Q: The target is an Archease domain-containing protein from Bacteria candidate phyla.

Target sequence: MGRYEFLEEVALADCAVDVEGNDLDDLFATAAAALADVMVDPATVPSTVERTIALTAPQLDLLLYDWLSELIYRKDRDREVFTRAEVRVSGAGPFELTARVHGGVLDPERTALRADAKAVTFHQFALTSTDGAWRARIVIDI

Starting minibinder: SLDELFDLLRELLEIRKILEYAEYTGEGVDEEILELIEAAIEVTKAMIDAVRELIREEREAQQ

Predicted structure:
Amino acid sequence: MGRYEFLEEVALADCAVDVEGNDLDDLFATAAAALADVMVDPATVPSTVERTIALTAPQLDLLLYDWLSELIYRKDRDREVFTRAEVRVSGAGPFELTARVHGGVLDPERTALRADAKAVTFHQFALTSTDGAWRARIVIDI
Amino acid sequence: SLDELFDLLRELLEIRKILEYAEYTGEGVDEEILELIEAAIEVTKAMIDAVRELIREEREAQQ
């Protein structure tokens, strides 16, 4: 699993995170884990729900945006937070994503909700490859 | 219905994406329109929560 780090200076209205993955699959899975960690303590979310997601996009940055936006949409629609994902990204434009996501229903009495992720933004949004590794900067509106 | 609200939320999120992506690529965005879309998203989320609560209250009243 890749690494992620939250940036201190966006604590009030936005949350910025740097994400690193060994490949695209790892980057997308790590970005999903970071999104969940913004919203909840992952240790307090039982793994009782499994869903599948399939997406396509013409560019990788749009695919990453759509991926995280779908996870937020599912939280808003179903009150489900997914703390772990197994992701496959393929293609060369258009790109395709398939994923299996694992998490649980938010229970206000048991789940420690840290923040409400309202949307992914394109503010400072970056997705780059260096030395075979992938890095992203993502700003989440909370 | 909840299904109609879910469809609306998804549609509004797609519009927001298009507007924000246009700003990101330097084409520019009408900030007033973006603010309206964001407000509509928040209203739609609030309506979803309200309908869920009404459904829950209806089920409890039927017990």

A: All structures and binding effects described here are predicted by computation, not measured.

Q: The first step swaps binder arginine 10 to methionine and tyrosine 21 to phenylalanine. On the target, Arg10 pairs with Glu70 and rests on Tyr73, while Tyr21 hydrogen-bonds to Gln59 and contacts Leu62 and Phe122. What happens?

A: Predicted affinity is much lower, so the starting design remains the baseline. No reliable pose emerges. Losing the charge, the hydroxyl or both may be responsible.

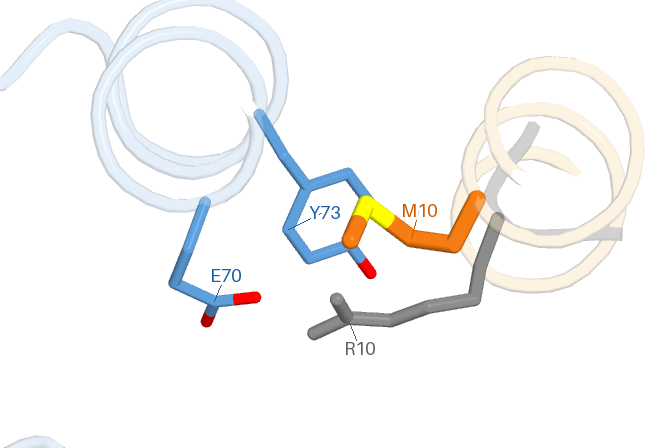
Arginine 10 to methionine, overlaid on the earlier pose near target Glu70 and Tyr73, with the old side chain gray, the new orange and target residues blue. Only one of the repeated predictions is pictured each time, with dashes for its possible hydrogen bonds; only those that persist from model to model count as bonds in the text.

Q: What about tyrosine 24 to phenylalanine with arginine 52 to serine? Tyr24 lies against target Phe122, and Arg52 hydrogen-bonds to the target backbone at Arg77.

A: Predicted affinity is about the same, and neither swap is kept. Phe24 contacts target Phe122 and Phe125, while Ser52 has no lasting partner. The extra ring packing may offset the lost bond.

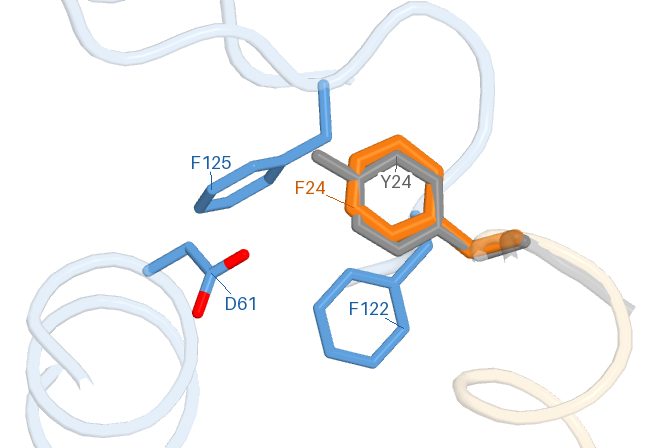
Tyrosine 24 to phenylalanine, with target Asp61, Phe122 and Phe125.

Q: Binder Lys17 rests on target Tyr65 and forms a salt bridge with target Asp66; binder Lys45 bridges to target Asp76. How do lysine 17 to glutamate and lysine 45 to methionine fare?

A: They give much lower predicted affinity, and the binder cannot be placed with confidence. Removing positive charges that face acidic residues, and adding a negative one, probably spoils the electrostatic match.

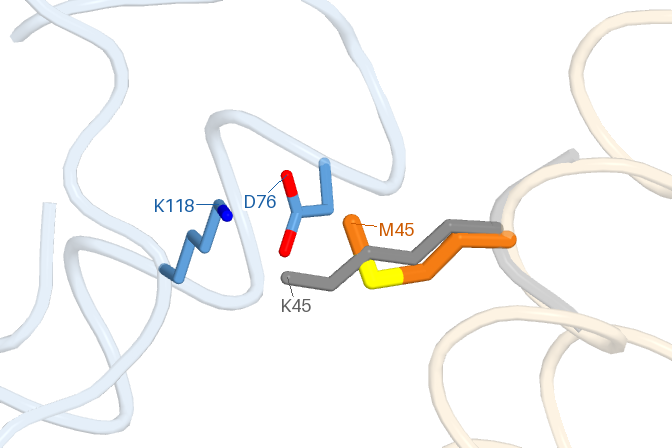
Lysine 45 to methionine, overlaid on the earlier pose near target Asp76 and Lys118.

Q: Suppose the swaps are lysine 45 to histidine and isoleucine 48 to asparagine? Ile48 only grazes target Asp76, the lysine's partner.

A: Predicted affinity is essentially unchanged, and the baseline stays. His45 still touches target Asp76 without the salt bridge, which suggests that this bridge is dispensable. Asn48 makes no stable contact.

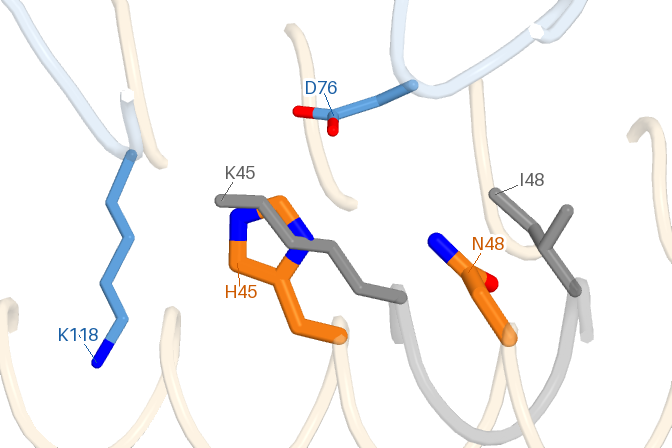
Lysine 45 to histidine and isoleucine 48 to asparagine, with target Asp76 and Lys118.

Q: Next come arginine 16 to lysine and tyrosine 21 to tryptophan. Arg16 pairs with target Asp141, and Tyr21 sits among target Gln59, Leu62 and Phe122. What is the result?

A: Predicted affinity is lower. Trp21 contacts the same residues plus target Asp61, but without the hydrogen bond. Lys16 loses the salt bridge and just brushes target Ala119. Added bulk apparently does not make up for those polar contacts.

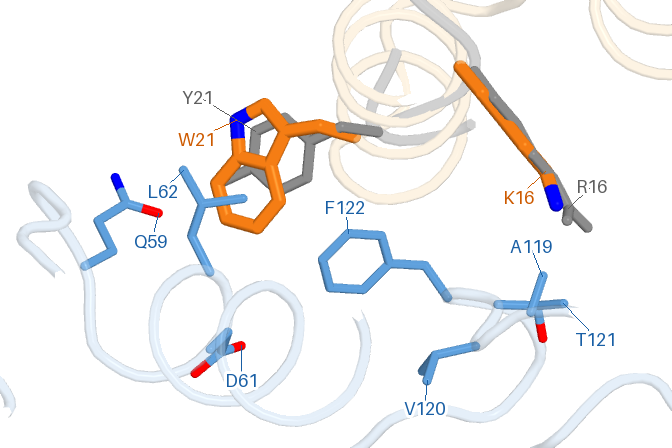
Tyrosine 21 to tryptophan and arginine 16 to lysine, with target Gln59, Asp61, Leu62, Ala119 and Phe122.

Q: And tyrosine 21 to aspartate with tyrosine 24 to phenylalanine? Both tyrosines lean on target Phe122.

A: This pair has lower predicted affinity. The binder shifts, Asp21 keeps only target Phe122, and Phe24 scarcely reaches it. Since Phe24 is tolerated in an earlier step, losing the ring at 21 is the likelier cause.

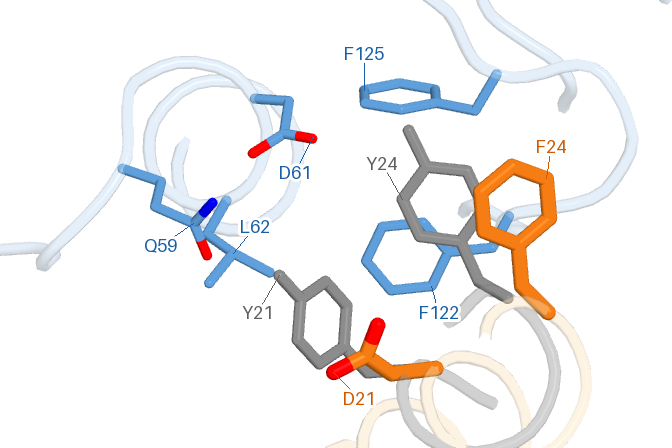
Tyrosine 21 to aspartate and tyrosine 24 to phenylalanine, with target Gln59, Leu62 and Phe122.

Q: What do arginine 10 to tryptophan and glutamate 42 to serine do? Arg10 engages target Glu70 and Tyr73, while Glu42 skims target Lys118.

A: They lower predicted affinity. Trp10 keeps target Tyr73 but cannot form the salt bridge, and Ser42 has no steady partner. Packing alone seems insufficient at position 10.

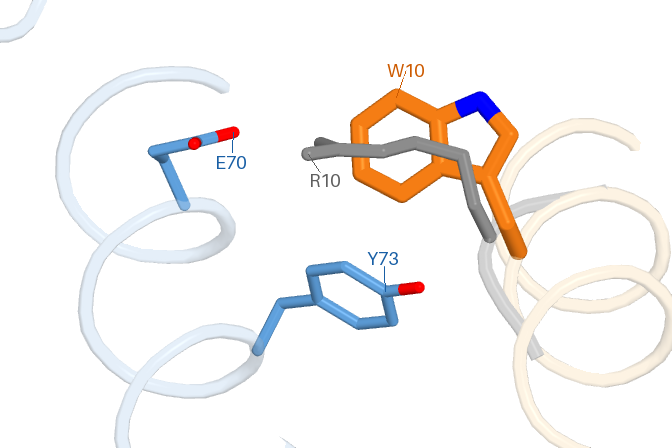
Arginine 10 to tryptophan, with target Glu70 and Tyr73.

Q: How about glutamate 38 to arginine and threonine 44 to valine? Both sit on the binder's second helix, without consistent target contact.

A: Predicted affinity is higher, and this becomes the baseline. Neither new residue engages the target. Elsewhere, binder Phe6 gains target Tyr73 and Asp76, and binder Glu20 gains target Phe122, though other contacts go, including binder Arg16's salt bridge. The effect looks indirect, and the contacts do not clearly explain it.

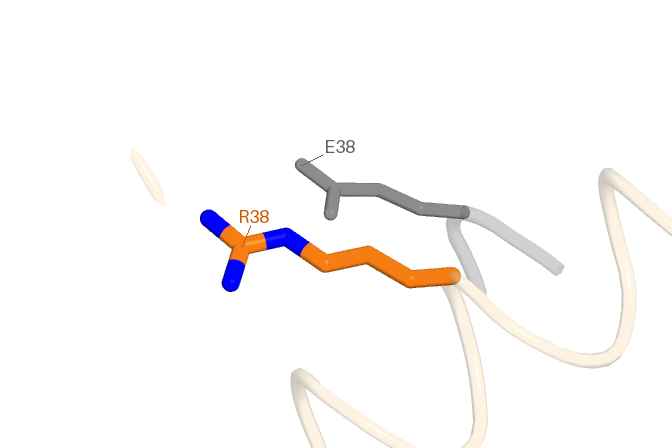
Glutamate 38 to arginine, with no target residue near enough to draw.

Q: The next step is aspartate 3 to proline with isoleucine 41 to valine. Neither old residue has a steady target partner. What follows?

A: Higher predicted affinity, so both swaps carry forward. The new residues also stay off the target, but the pose moves: binder Arg16 regains target Asp141, and binder Glu20 reaches target Thr121, while some backbone hydrogen bonds disappear. The helices may seat better, though neither swap can be credited alone.

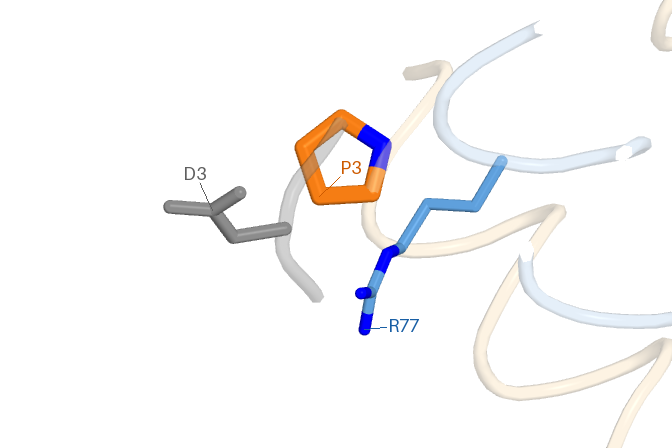
Aspartate 3 to proline, with target Arg77.

Q: Binder Glu20 now contacts target Thr121 and Phe122, hydrogen-bonding to the latter's backbone, and binder Asp49 pairs with target Lys118. What of glutamate 20 to aspartate and aspartate 49 to tyrosine?

A: Predicted affinity is far lower. In a shifted pose, Asp20 only grazes the target and Tyr49 finds no partner. The shorter acid probably cannot reach the backbone, and the lost salt bridge may add to the cost.

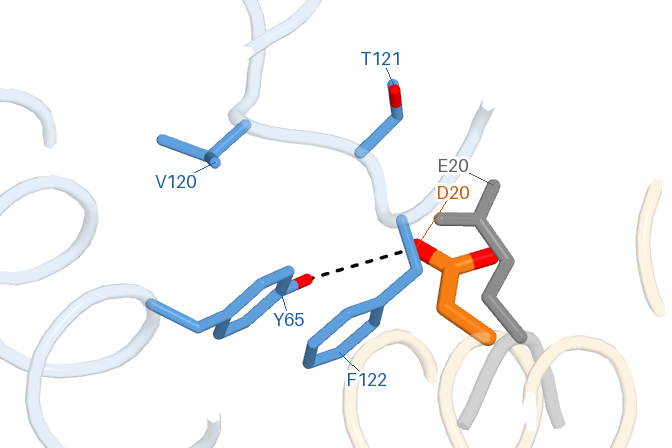
Glutamate 20 to aspartate, with target Tyr65, Val120, Thr121 and Phe122.

Q: Consider tyrosine 24 to serine and arginine 59 to glutamate. Tyr24 hydrogen-bonds to target Asp61 and lies against target Phe122 and Phe125. Arg59 bonds to the target backbone at Asp76 and Arg77.

A: Here predicted affinity is lower. The binder moves, Ser24 retains only target Phe122, and Glu59 disengages. Serine lacks the ring's surface and glutamate cannot donate arginine's hydrogen bonds, so either could matter.

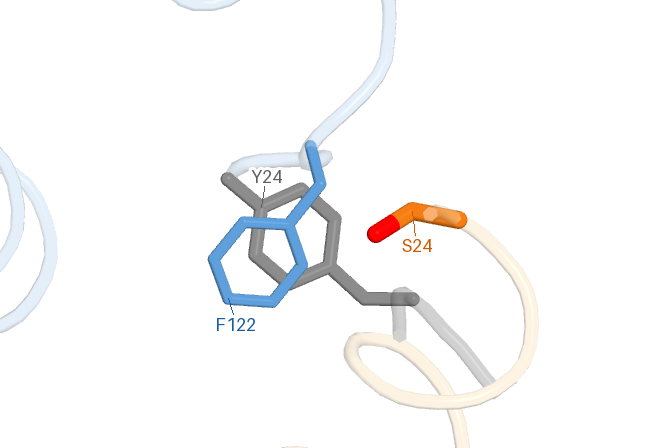
Tyrosine 24 to serine near target Phe122, with the old binder overlaid on the new pose.

Q: What happens with arginine 10 to histidine and leucine 13 to tryptophan? Arg10 still holds target Glu70 and Tyr73; Leu13 lightly touches target Tyr65, Lys118 and Ala119.

A: Predicted affinity ends up much lower. Trp13 settles against target Ile72 and Tyr73, but His10 loses the arginine's contacts. As with methionine and tryptophan at 10, the missing salt bridge is a plausible cause.

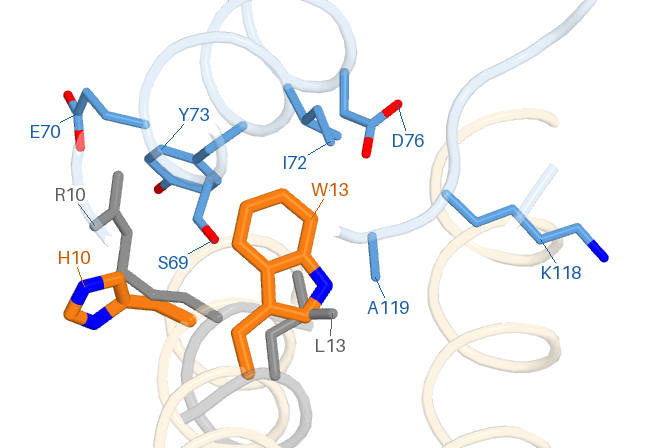
Leucine 13 to tryptophan and arginine 10 to histidine, with target Glu70, Ile72 and Tyr73.

Q: And phenylalanine 6 to methionine with tyrosine 21 to isoleucine? Phe6 covers target Asp76 and Arg77. Tyr21 now hydrogen-bonds to target Asp61 and contacts target Leu62 and Phe122.

A: The result is much lower predicted affinity. Met6 keeps its predecessor's partners and adds target Tyr73, whereas Ile21 retains only target Phe122. Binder Tyr24 also loses its bond to target Asp61, so the damage seems to center on position 21.

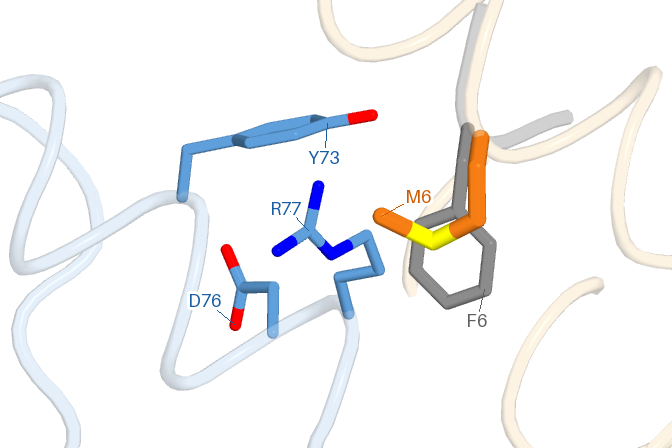
Phenylalanine 6 to methionine, with target Tyr73, Asp76 and Arg77.

Q: Binder Arg16 bridges to target Asp141, and binder Arg52 now bridges to target Asp76 and Asp116. How do arginine 16 to asparagine and arginine 52 to aspartate compare with the baseline?

A: Their predicted affinity is far lower. Asn16 merely brushes target Tyr65 and Val120, and Asp52 puts a negative charge beside target Asp76. Binder Lys45 picks up target Asp141, but that apparently cannot offset the lost bridges and likely repulsion.

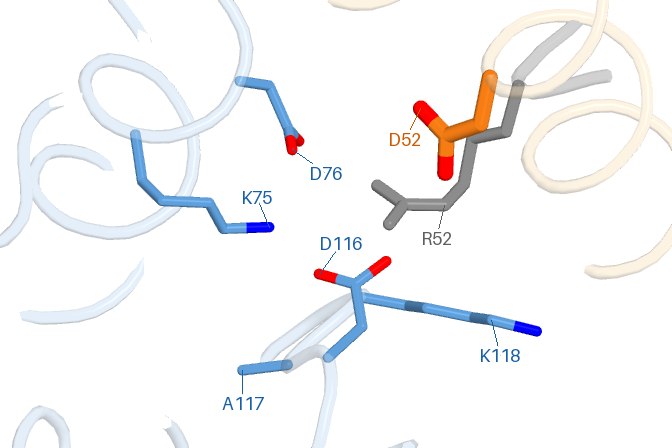
Arginine 52 to aspartate, with target Lys75, Asp76, Asp116 and Lys118.

Q: What about leucine 13 to isoleucine with lysine 17 to glutamate? Leu13 makes only glancing contacts, while Lys17 engages target Tyr65 and Asp66.

A: Predicted affinity is much lower. Ile13 meets target Tyr65, and Glu17 leaves target Asp66 for the target backbone at Phe122 and His123. Both variants carrying Glu17 fare badly, consistent with a need for positive charge here.

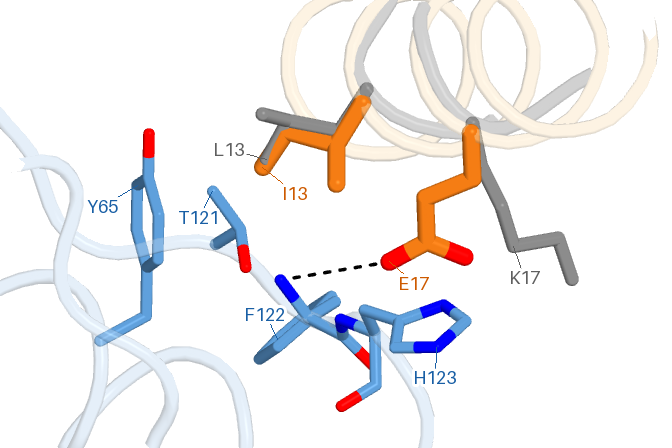
Lysine 17 to glutamate and leucine 13 to isoleucine near target Tyr65, Phe122 and His123, with the old binder overlaid on the new pose.

Q: Take phenylalanine 6 to leucine and leucine 54 to alanine. Phe6 rests on target Asp76 and Arg77, and Leu54 has no regular target contact.

A: Together they give far lower predicted affinity. Leu6 keeps only target Arg77, the pose shifts, and binder Glu20 and Asp49 lose target Phe122 and Lys118, respectively. Leucine may cover too little surface, or alanine may loosen the binder's own packing.

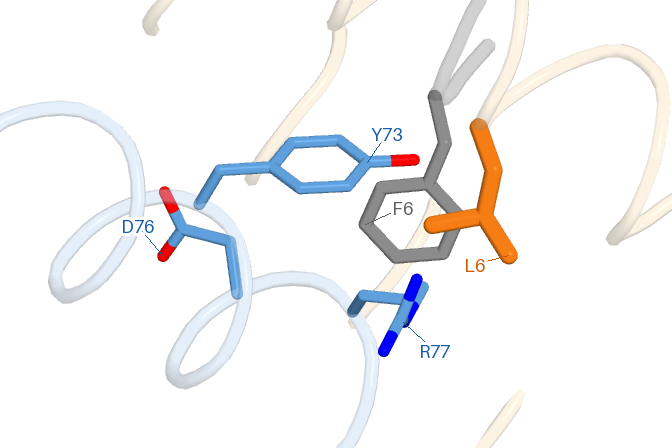
Phenylalanine 6 to leucine, with target Tyr73, Asp76 and Arg77.

Q: How do leucine 13 to arginine and glutamine 62 to arginine fare? Leu13 skims target Tyr65, Lys118 and Ala119, and Gln62 has no steady partner.

A: Predicted affinity is much lower. Arg13 bridges to target Asp76 and bonds to the target backbone at Lys118, while Arg62 stays free. However, binder Tyr24 loses its bond to target Asp61, and binder Asp49 its bridge to target Lys118. A long side chain at 13 may disrupt more than it adds.

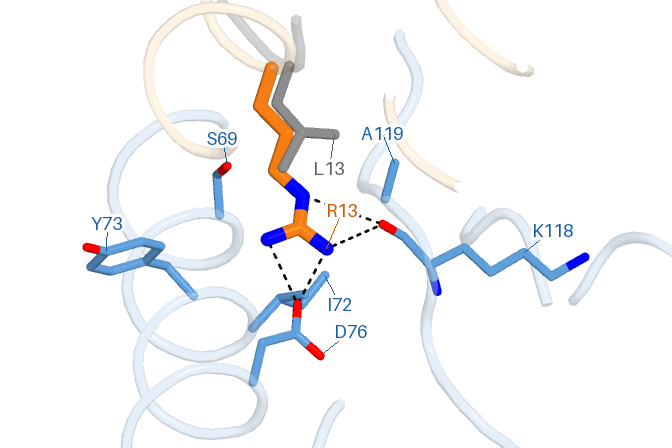
Leucine 13 to arginine, with target Asp76, Lys118 and Ala119.

Q: And proline 3 to aspartate with leucine 9 to asparagine? Pro3 makes no stable target contact, and Leu9 lies against target Asp76.

A: Predicted affinity is higher, making this the baseline. The restored Asp3 forms a salt bridge with target Arg77, Asn9 only grazes target Asp76, and binder Leu13 settles onto target Ala119. The bridge may help, but Asp3 lacks it in the starting design, so it probably depends on the other swaps.

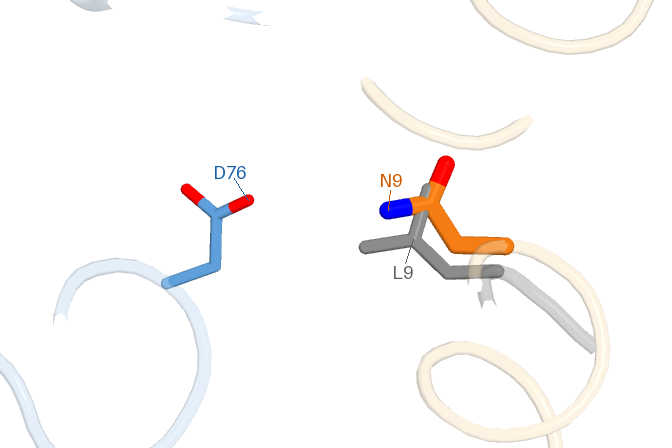
Leucine 9 to asparagine, with target Asp76.

Q: What comes of phenylalanine 6 to arginine and arginine 59 to methionine? Both old residues engage target Asp76 and Arg77, Phe6 through packing and Arg59 through bonds to the backbone.

A: Much lower predicted affinity. Arg6 trades packing for a hydrogen bond to the target backbone at Asp76, Met59 touches only target Arg79, and binder Asp3 loses its salt bridge. Either swap could weaken the hold on this patch.

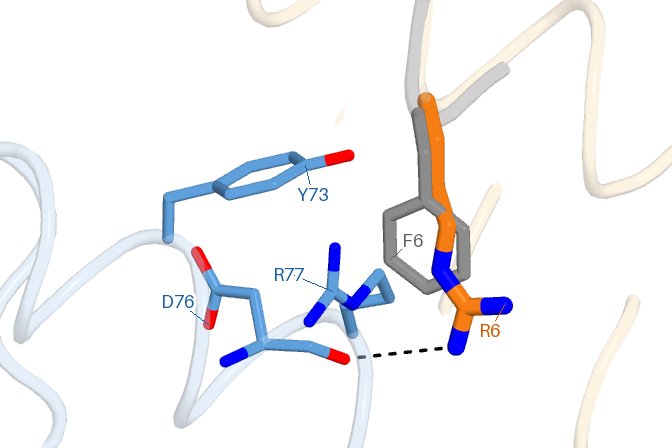
Phenylalanine 6 to arginine, with target Tyr73, Asp76 and Arg77.

Q: Which design comes out best overall?

A: The one carrying leucine 9 to asparagine, glutamate 38 to arginine, isoleucine 41 to valine and threonine 44 to valine, with position 3 back at aspartate. Its predicted affinity is much higher than the starting design's, and its interface is modelled with confidence.

Final sequence: SLDELFDLNRELLEIRKILEYAEYTGEGVDEEILELIRAAVEVVKAMIDAVRELIREEREAQQ

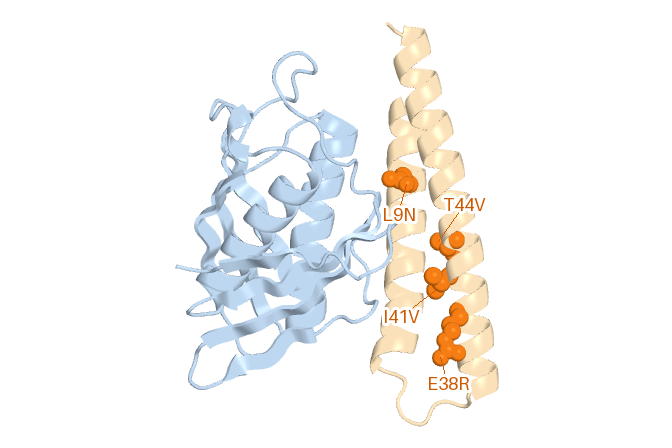
The final complex, with the target pale blue, the binder pale orange and side chains that differ from the start as orange spheres.

Q: So what does this target want from a binder?

A: The predictions favor positive side chains facing its acids: binder Arg10, Arg16 and Lys17 opposite target Glu70, Asp141 and Asp66, respectively, and binder Arg52 opposite target Asp76 and Asp116. In return, binder Asp3 and Asp49 pair with target Arg77 and Lys118.

They also favor aromatic rings toward both ends of the first helix. Binder Phe6 covers target Asp76 and Arg77, while binder Tyr21 and Tyr24 lie against target Phe122 and hydrogen-bond to target Asp61. Long polar side chains, binder Glu20 and Arg59, reach the target backbone.

The predictions disfavor removing or reversing these charges, shrinking the rings, shortening Glu20 or putting a large residue at 13. Positions with little or no target contact are worth exploring, since the retained swaps all lie there. Because every step pairs two swaps, each single-residue preference remains an inference.